# Side-chain swaps in a minibinder against a PaaI family thioesterase

The target is a PaaI family thioesterase from the Bacteroidota/Chlorobiota group.

Target sequence: MNKTVEFFKAQIGKEITQSPSPVGMWLRPVLLNVEEGSIKTEIMIRPEMTNPAGMLHGGMIALISDEIIGATIATLEMSDFYPSVNLYTDFLNGAKLGEKITVETIIIRKGKNIINTECKIYNSHQKLIAKSQSNNIKANSKK

Starting binder: DDDDDDDASKYARRALKELKRAIKKQAKKYGQKFTDEEVTAFAYMMMGHPSAADAPNFDPEESVKRAMKAYAKANGLKSSDDDN

Computed backbone of the complex, before any changes:
Amino acid sequence: MNKTVEFFKAQIGKEITQSPSPVGMWLRPVLLNVEEGSIKTEIMIRPEMTNPAGMLHGGMIALISDEIIGATIATLEMSDFYPSVNLYTDFLNGAKLGEKITVETIIIRKGKNIINTECKIYNSHQKLIAKSQSNNIKANSKK
Amino acid sequence: DDDDDDDASKYARRALKELKRAIKKQAKKYGQKFTDEEVTAFAYMMMGHPSAADAPNFDPEESVKRAMKAYAKANGLKSSDDDN
Repeated sequence: MNKTVEFFKAQIGKEITQSPSPVGMWLRPVLLNVEEGSIKTEIMIRPEMTNPAGMLHGGMIALISDEIIGATIATLEMSDFYPSVNLYTDFLNGAKLGEKITVETIIIRKGKNIINTECKIYNSHQKLIAKSQSNNIKANSKK
Repeated sequence: DDDDDDDASKYARRALKELKRAIKKQAKKYGQKFTDEEVTAFAYMMMGHPSAADAPNFDPEESVKRAMKAYAKANGLKSSDDDN
């Protein structure tokens, strides 16, 4: 078990307050499970996360997906930079103000040059509300 | 596979070491003695979050200063040496 996974496992059941990411801490995710290449969190939908209809904003879904994917890549302890180059999100269902959503990530492929990650988000009735995919590509560090 | 230590990989490994050193230093300024696990997790989270648009401008020391300041604010911590 690498040190990053060990650090996260010590946080299971707690809000993640120890992070270099300001928006990541702002989301107040509760860590439910972590393994190398996979994270499960729970997030409470707050008023400032909603659209005018009182539903989780599509942009918030994308932000949540991107944040948890980034943490998931950290659990791989890659010694190169793998910045993200895209994020594709399918909006499949809604979630209401005050619901707890579950955010689950898994590395689909860990290649030498490309890391592909999937994020699935479920509402409080365990219905899939969104699915995201992202590619992270090994960077040229000199630019 | 045995590569490979191309110039990008060598730079990334140096940046990782620089991140870890800077994280320890900045945490100490806020009265925090991070364990090796905490330092390692912070460093890898910082390496995993940039987009391709951000990567050319990544500076380990400045990035750690910003991240630790944000961490300190979120946790109600004060710097021991007050940046003037």

All structures and effects on binding here are computed predictions, not measurements.

## 1. D7P + G48A

Binder Asp7, in helix 1, grazes target Ser141 and Lys142, while Gly48, in helix 2, brushes target Gly70, Ile73 and Asn136. With D7P + G48A, predicted binding is enhanced, and this variant becomes the reference.

Ala48 packs against target Ile73 and Ala74, Pro7 makes no lasting contact, and binder Ser9 loses its hydrogen bond to target Lys138. The added methyl plausibly fills a small hydrophobic gap and steadies the helix, though neither swap is tested alone.

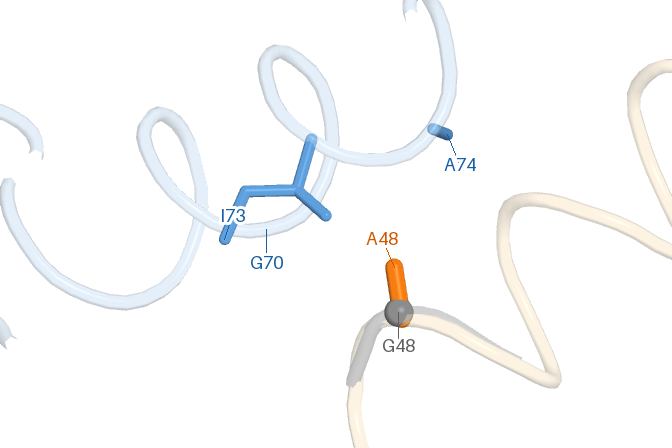
G48A beside target Gly70, Ile73 and Ala74, with the old side chain gray, the new one orange and target residues blue. The close-ups each come from a single predicted structure, whose polar contacts are dashed; some don't hold up in repeat predictions, and the text doesn't count them.

## 2. P50T + F58W

In a binder loop, Pro50 forms a backbone hydrogen bond with target Ser84, and Phe58 rests on target Phe81. If the binder takes on P50T + F58W, engagement will likely be preserved, so the reference stands.

Both new residues pack on target Phe81, but positions 50 and 52 lose their backbone bonds to target Ser84. Extra packing may offset that loss.

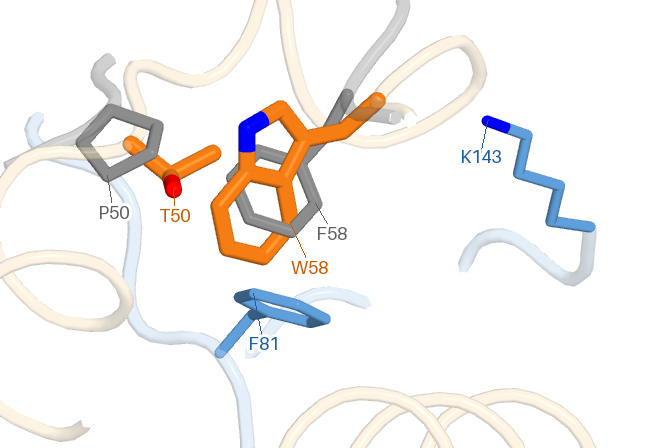
P50T + F58W with target Phe81 and Lys143.

## 3. A15N + F34Y

Binder Ala15, in helix 1, sits against target Phe81, and loop residue Phe34 skims target Gln18. A15N + F34Y gives a large loss in predicted affinity and is dropped.

Tyr34 remains marginal, while Asn15 loses the contact with Phe81. A polar amide probably suits that aromatic ring less than a methyl does.

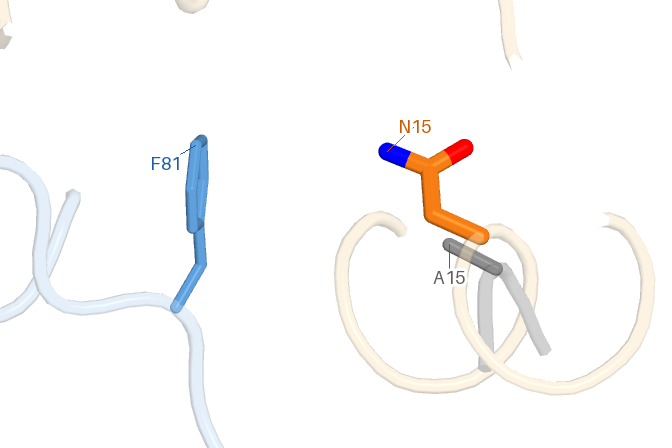
A15N with target Phe81.

## 4. A41S + Y71D

Binder Ala41, in helix 2, lies against target Thr4 and Phe7, and Tyr71, in helix 3, against target Gln18. Modelled engagement with A41S + Y71D is sharply reduced relative to the reference, which stays.

Ser41 keeps both partners, but Asp71 only grazes target Thr17, Ser19 and Met25, and binder Ala70 leaves target Pro22. Losing the ring may loosen helix 3, and a hydroxyl beside Phe7 could add to the cost.

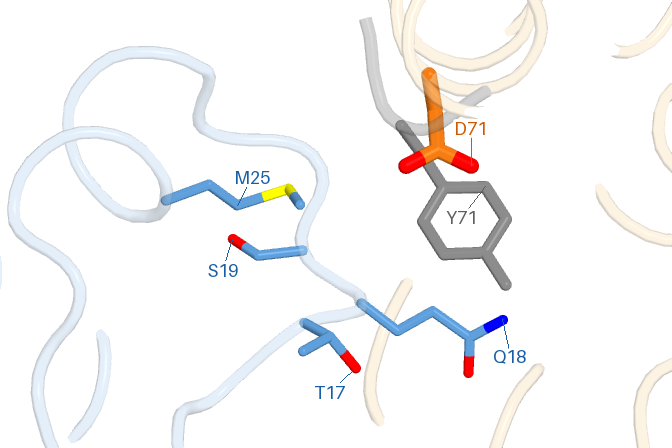
Y71D among target Thr17, Gln18, Ser19 and Met25.

## 5. D6E + A15D

Asp6, in the binder's N-terminal loop, forms a salt bridge with target Lys138, and Ala15 meets target Phe81. With D6E + A15D, expected binding goes down, and the variant is set aside.

Neither new residue holds a contact. Binder Ala8 also leaves target Asn140, and Ala12 leaves target Phe81. A carboxylate beside the ring may displace helix 1, though the lost salt bridge could matter too.

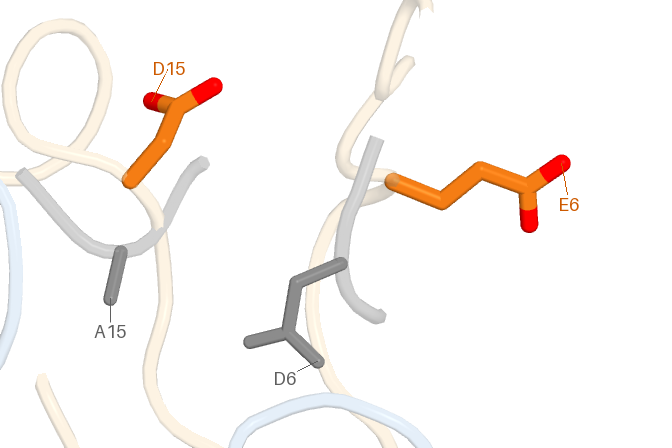
D6E + A15D, with the old binder laid onto the new pose and no target residue close enough to draw.

## 6. A74E + N75Q

In binder helix 3, Ala74 touches target Met25, and Asn75 hydrogen-bonds to the backbone of target Thr17. Predicted binding is essentially unaffected by A74E + N75Q, leaving the reference in place.

Glu74 still packs on Met25 and Gln75 bonds to Thr17, although binder Ala70 loses target Pro22. This edge seems to have room for longer polar side chains.

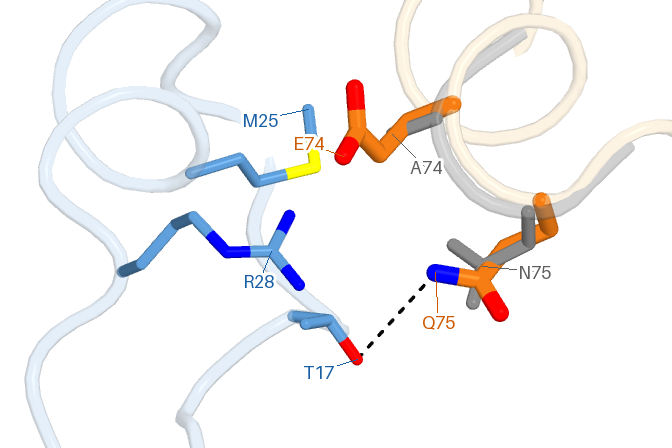
A74E + N75Q with target Thr17, Met25 and Arg28.

## 7. R13Y + A15S

Binder Arg13, in helix 1, just reaches target Ser79, while Ala15 lies on target Phe81. If the binder takes on R13Y + A15S, engagement will likely be impaired, so neither swap is kept.

Tyr13 grazes target Lys142, and Ser15 has no stable partner. Binder Ser9 and Ala12 lose target Asp80, and Phe58 loses target Phe81. Asparagine, aspartate and serine at position 15 all accompany predicted losses, suggesting a need for a nonpolar residue, although each comes with another swap.

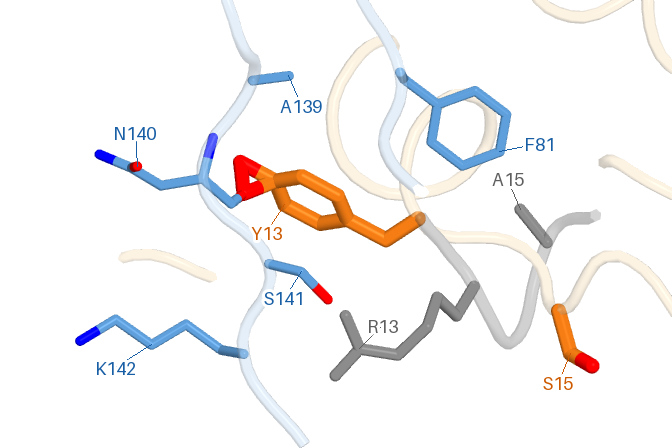
R13Y + A15S with target Phe81 and Ala139 through Lys142, the old binder laid onto the new pose.

## 8. P7T + Y44R

Binder Pro7 has no regular partner, whereas Tyr44, in helix 2, lies across target Ala74 and Glu77. P7T + Y44R brings a large loss in predicted affinity and is discarded.

The complex cannot be modelled reliably, so new contacts are unknown. Position 44 is the likelier cause, since a flexible, charged arginine may replace a packed ring poorly, even near a glutamate.

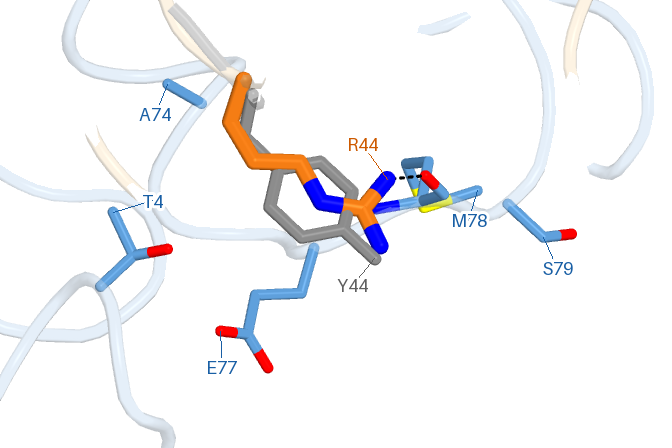
Y44R with target Thr4, Ala74, Glu77, Met78 and Ser79.

## 9. E37M + M45S

In binder helix 2, Glu37 contacts target Lys3, Phe7 and the like-charged Glu6. Met45 nestles among target Phe8, Pro20 and Ala74. Modelled engagement with E37M + M45S falls far below the reference, which is retained.

No trustworthy binding arrangement emerges. Serine would probably leave the hydrophobic pocket underfilled, outweighing any relief of charge repulsion, but the effects cannot be separated.

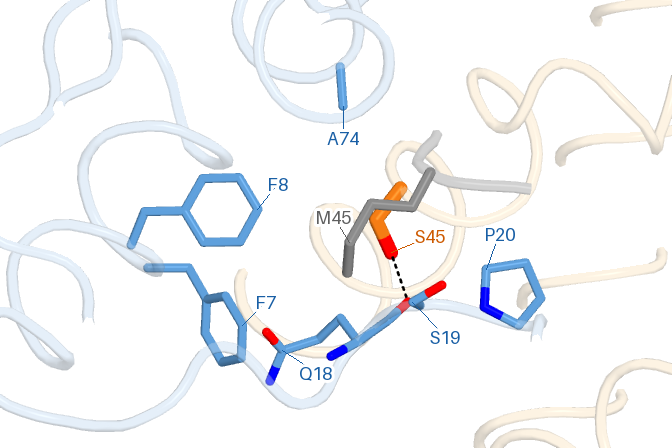
M45S with target Phe7, Phe8, Gln18, Ser19, Pro20 and Ala74.

## 10. R13K + H49N

Binder Arg13 skims target Ser79, and His49, ending helix 2, lightly touches target Ser21, Glu67 and Gly70. Expected binding stays put with R13K + H49N, as does the reference.

Lys13 packs on Ser79, Asn49 has no persistent contact, and binder Pro50 loses its backbone bond to target Ser84. These changes appear minor or mutually cancelling.

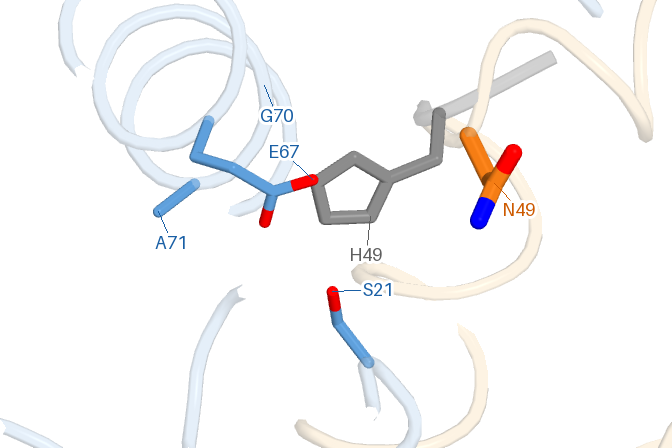
H49N with target Ser21, Glu67, Gly70 and Ala71.

## 11. F42W + S51N

Binder Phe42, in helix 2, covers target Gln18, Ser19 and Pro20, while loop residue Ser51 brushes target Pro83 and Ser84. Predicted binding is enhanced by F42W + S51N, making this variant the reference.

Trp42 keeps the packing and adds a hydrogen bond to Gln18, and binder Tyr44 gains target Met78. Asn51 stays peripheral. Indole offers a broad face and a hydrogen-bond donor, so tryptophan is the probable contributor, though it is not isolated.

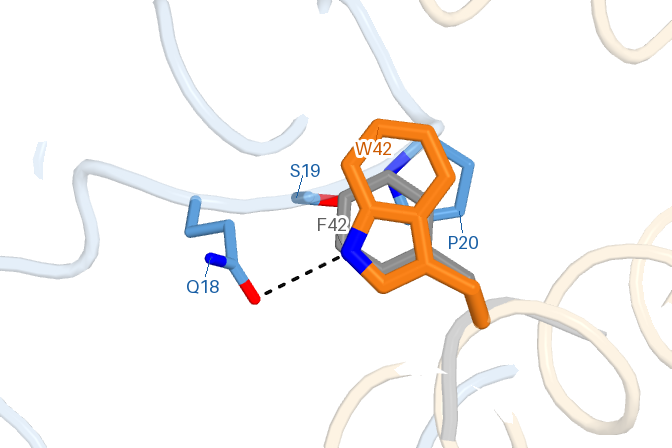
F42W with target Gln18, Ser19 and Pro20.

## 12. Y44H + M45L

Binder Tyr44 contacts target Ala74, Glu77 and Met78, and Met45 contacts target Phe7, Phe8, Pro20 and Ala74. With Y44H + M45L, engagement will likely be preserved, and the reference is unchanged.

His44 packs on Ala74 and Glu77 and hydrogen-bonds to the Met78 backbone. Leu45 trades target Phe7 for target Ala71. Keeping a ring at 44 and hydrophobic bulk at 45 seems sufficient.

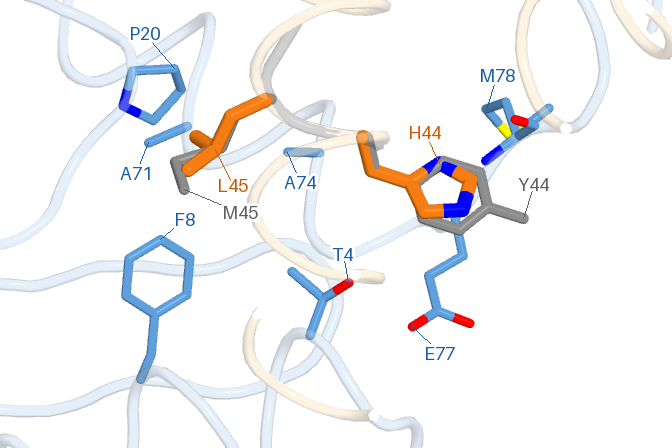
Y44H + M45L with target Thr4, Phe8, Pro20, Ala71, Ala74, Glu77 and Met78.

## 13. S9R + A48P

Binder Ser9, in helix 1, hydrogen-bonds to target Asp80, and Ala48 fits against target Ile73 and Ala74. S9R + A48P gives a loss in predicted affinity and is not carried forward.

Arg9 touches Asp80 without the hydrogen bond, and Pro48 only grazes target Pro83. Binder Ala52 loses its backbone bond to target Ser84, and Ala55 leaves Pro83. Proline may distort the end of helix 2 and shift the following loop.

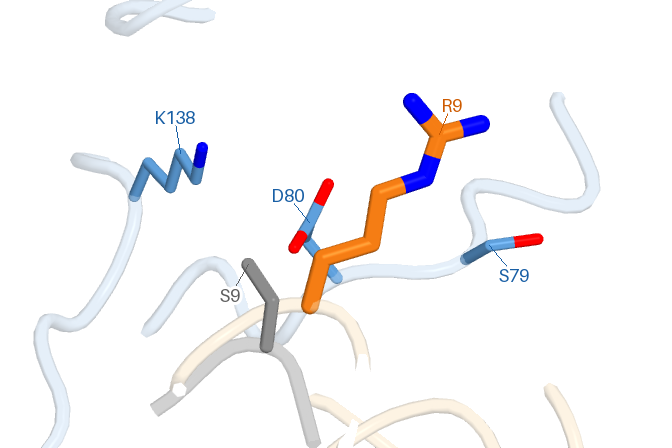
S9R with target Ser79, Asp80 and Lys138.

## 14. D2T + P7Q

Binder Asp2, near the N-terminus, has no lasting contact, and Pro7 brushes target Ser141 and Lys143. Modelled engagement with D2T + P7Q is comparable to the reference, which remains.

Neither new residue settles on the target. Proline thus looks dispensable, which points indirectly to Ala48 in the first variant's predicted gain.

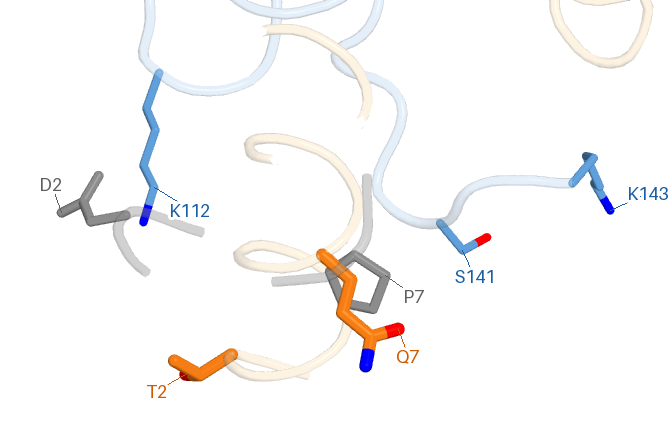
D2T + P7Q with target Lys112, Ser141 and Lys143.

## 15. W42Y + M45Q

Binder Trp42 bonds to target Gln18 while covering Gln18 through Pro20, and Met45 occupies the pocket by target Phe7 and Phe8. Expected binding goes down with W42Y + M45Q, so both swaps are dropped.

Tyr42 keeps target Ser19 and Pro20 but loses Gln18, to which binder Glu38 also stops hydrogen-bonding. Gln45 loses Phe7 and puts an amide in nonpolar surroundings. Either change could be responsible.

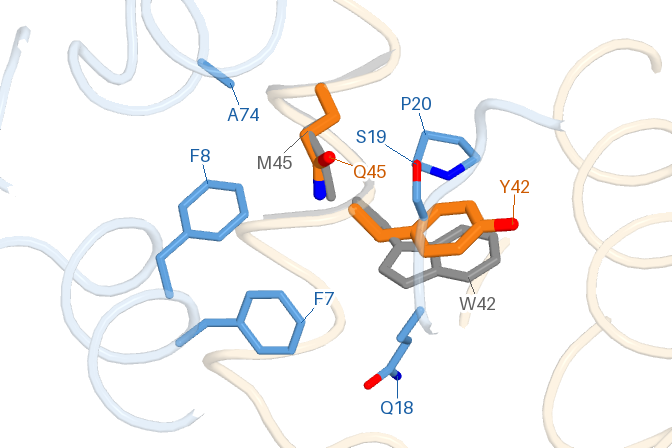
W42Y + M45Q with target Phe7, Phe8, Gln18, Ser19, Pro20 and Ala74.

## 16. D2H + R13Q

Binder Asp2 lacks a steady partner, and Arg13 grazes target Ser79. Predicted binding is about the same with D2H + R13Q, and the reference holds.

His2 stays unengaged and Gln13 only skims Ser79, suggesting that both positions are peripheral.

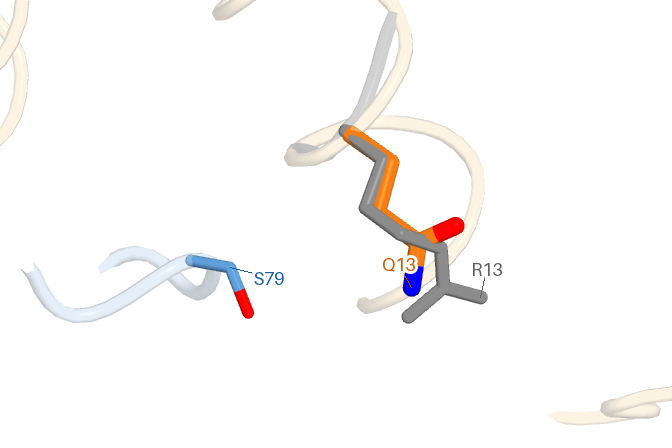
R13Q with target Ser79.

## The final design

The best design is variant 11, carrying D7P + G48A + F42W + S51N. Its interface is confidently modelled, and its predicted binding is far better than the starting binder's.

Final binder: DDDDDDPASKYARRALKELKRAIKKQAKKYGQKFTDEEVTAWAYMMMAHPNAADAPNFDPEESVKRAMKAYAKANGLKSSDDDN

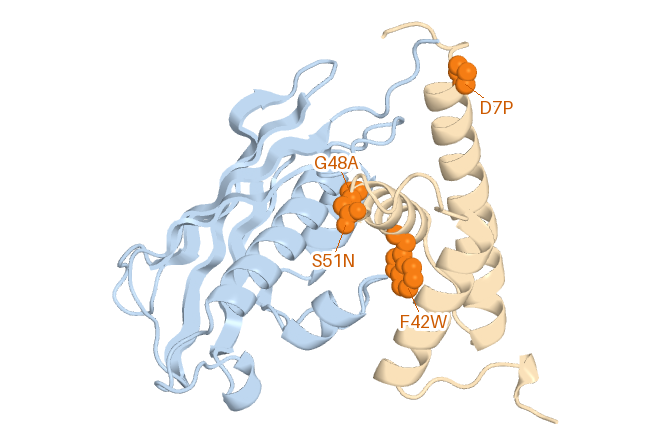
The whole final complex, with the target pale blue, the binder pale orange and side chains that differ from the start as orange spheres.

## What the target wants

The predictions favor an interface centred on binder helix 2, although paired swaps make each assignment an inference. Position 42 suits tryptophan, which covers target Gln18 through Pro20 and bonds to Gln18. Position 44 suits a tyrosine or histidine ring by target Ala74 and Glu77. Position 45 suits methionine or leucine against target Phe8 and Pro20, and position 48 suits alanine against target Ile73.

On the flanks, the predictions favor keeping binder Ala15 and an aromatic residue at 58 against target Phe81, Ala41 against target Phe7, and Tyr71 by target Gln18. Binder positions 2, 7, 13, 74 and 75 appear more forgiving. The swaps to avoid, going by the predicted losses, are polar residues at 15 or 45, arginine at 44, proline at 48 and aspartate at 71.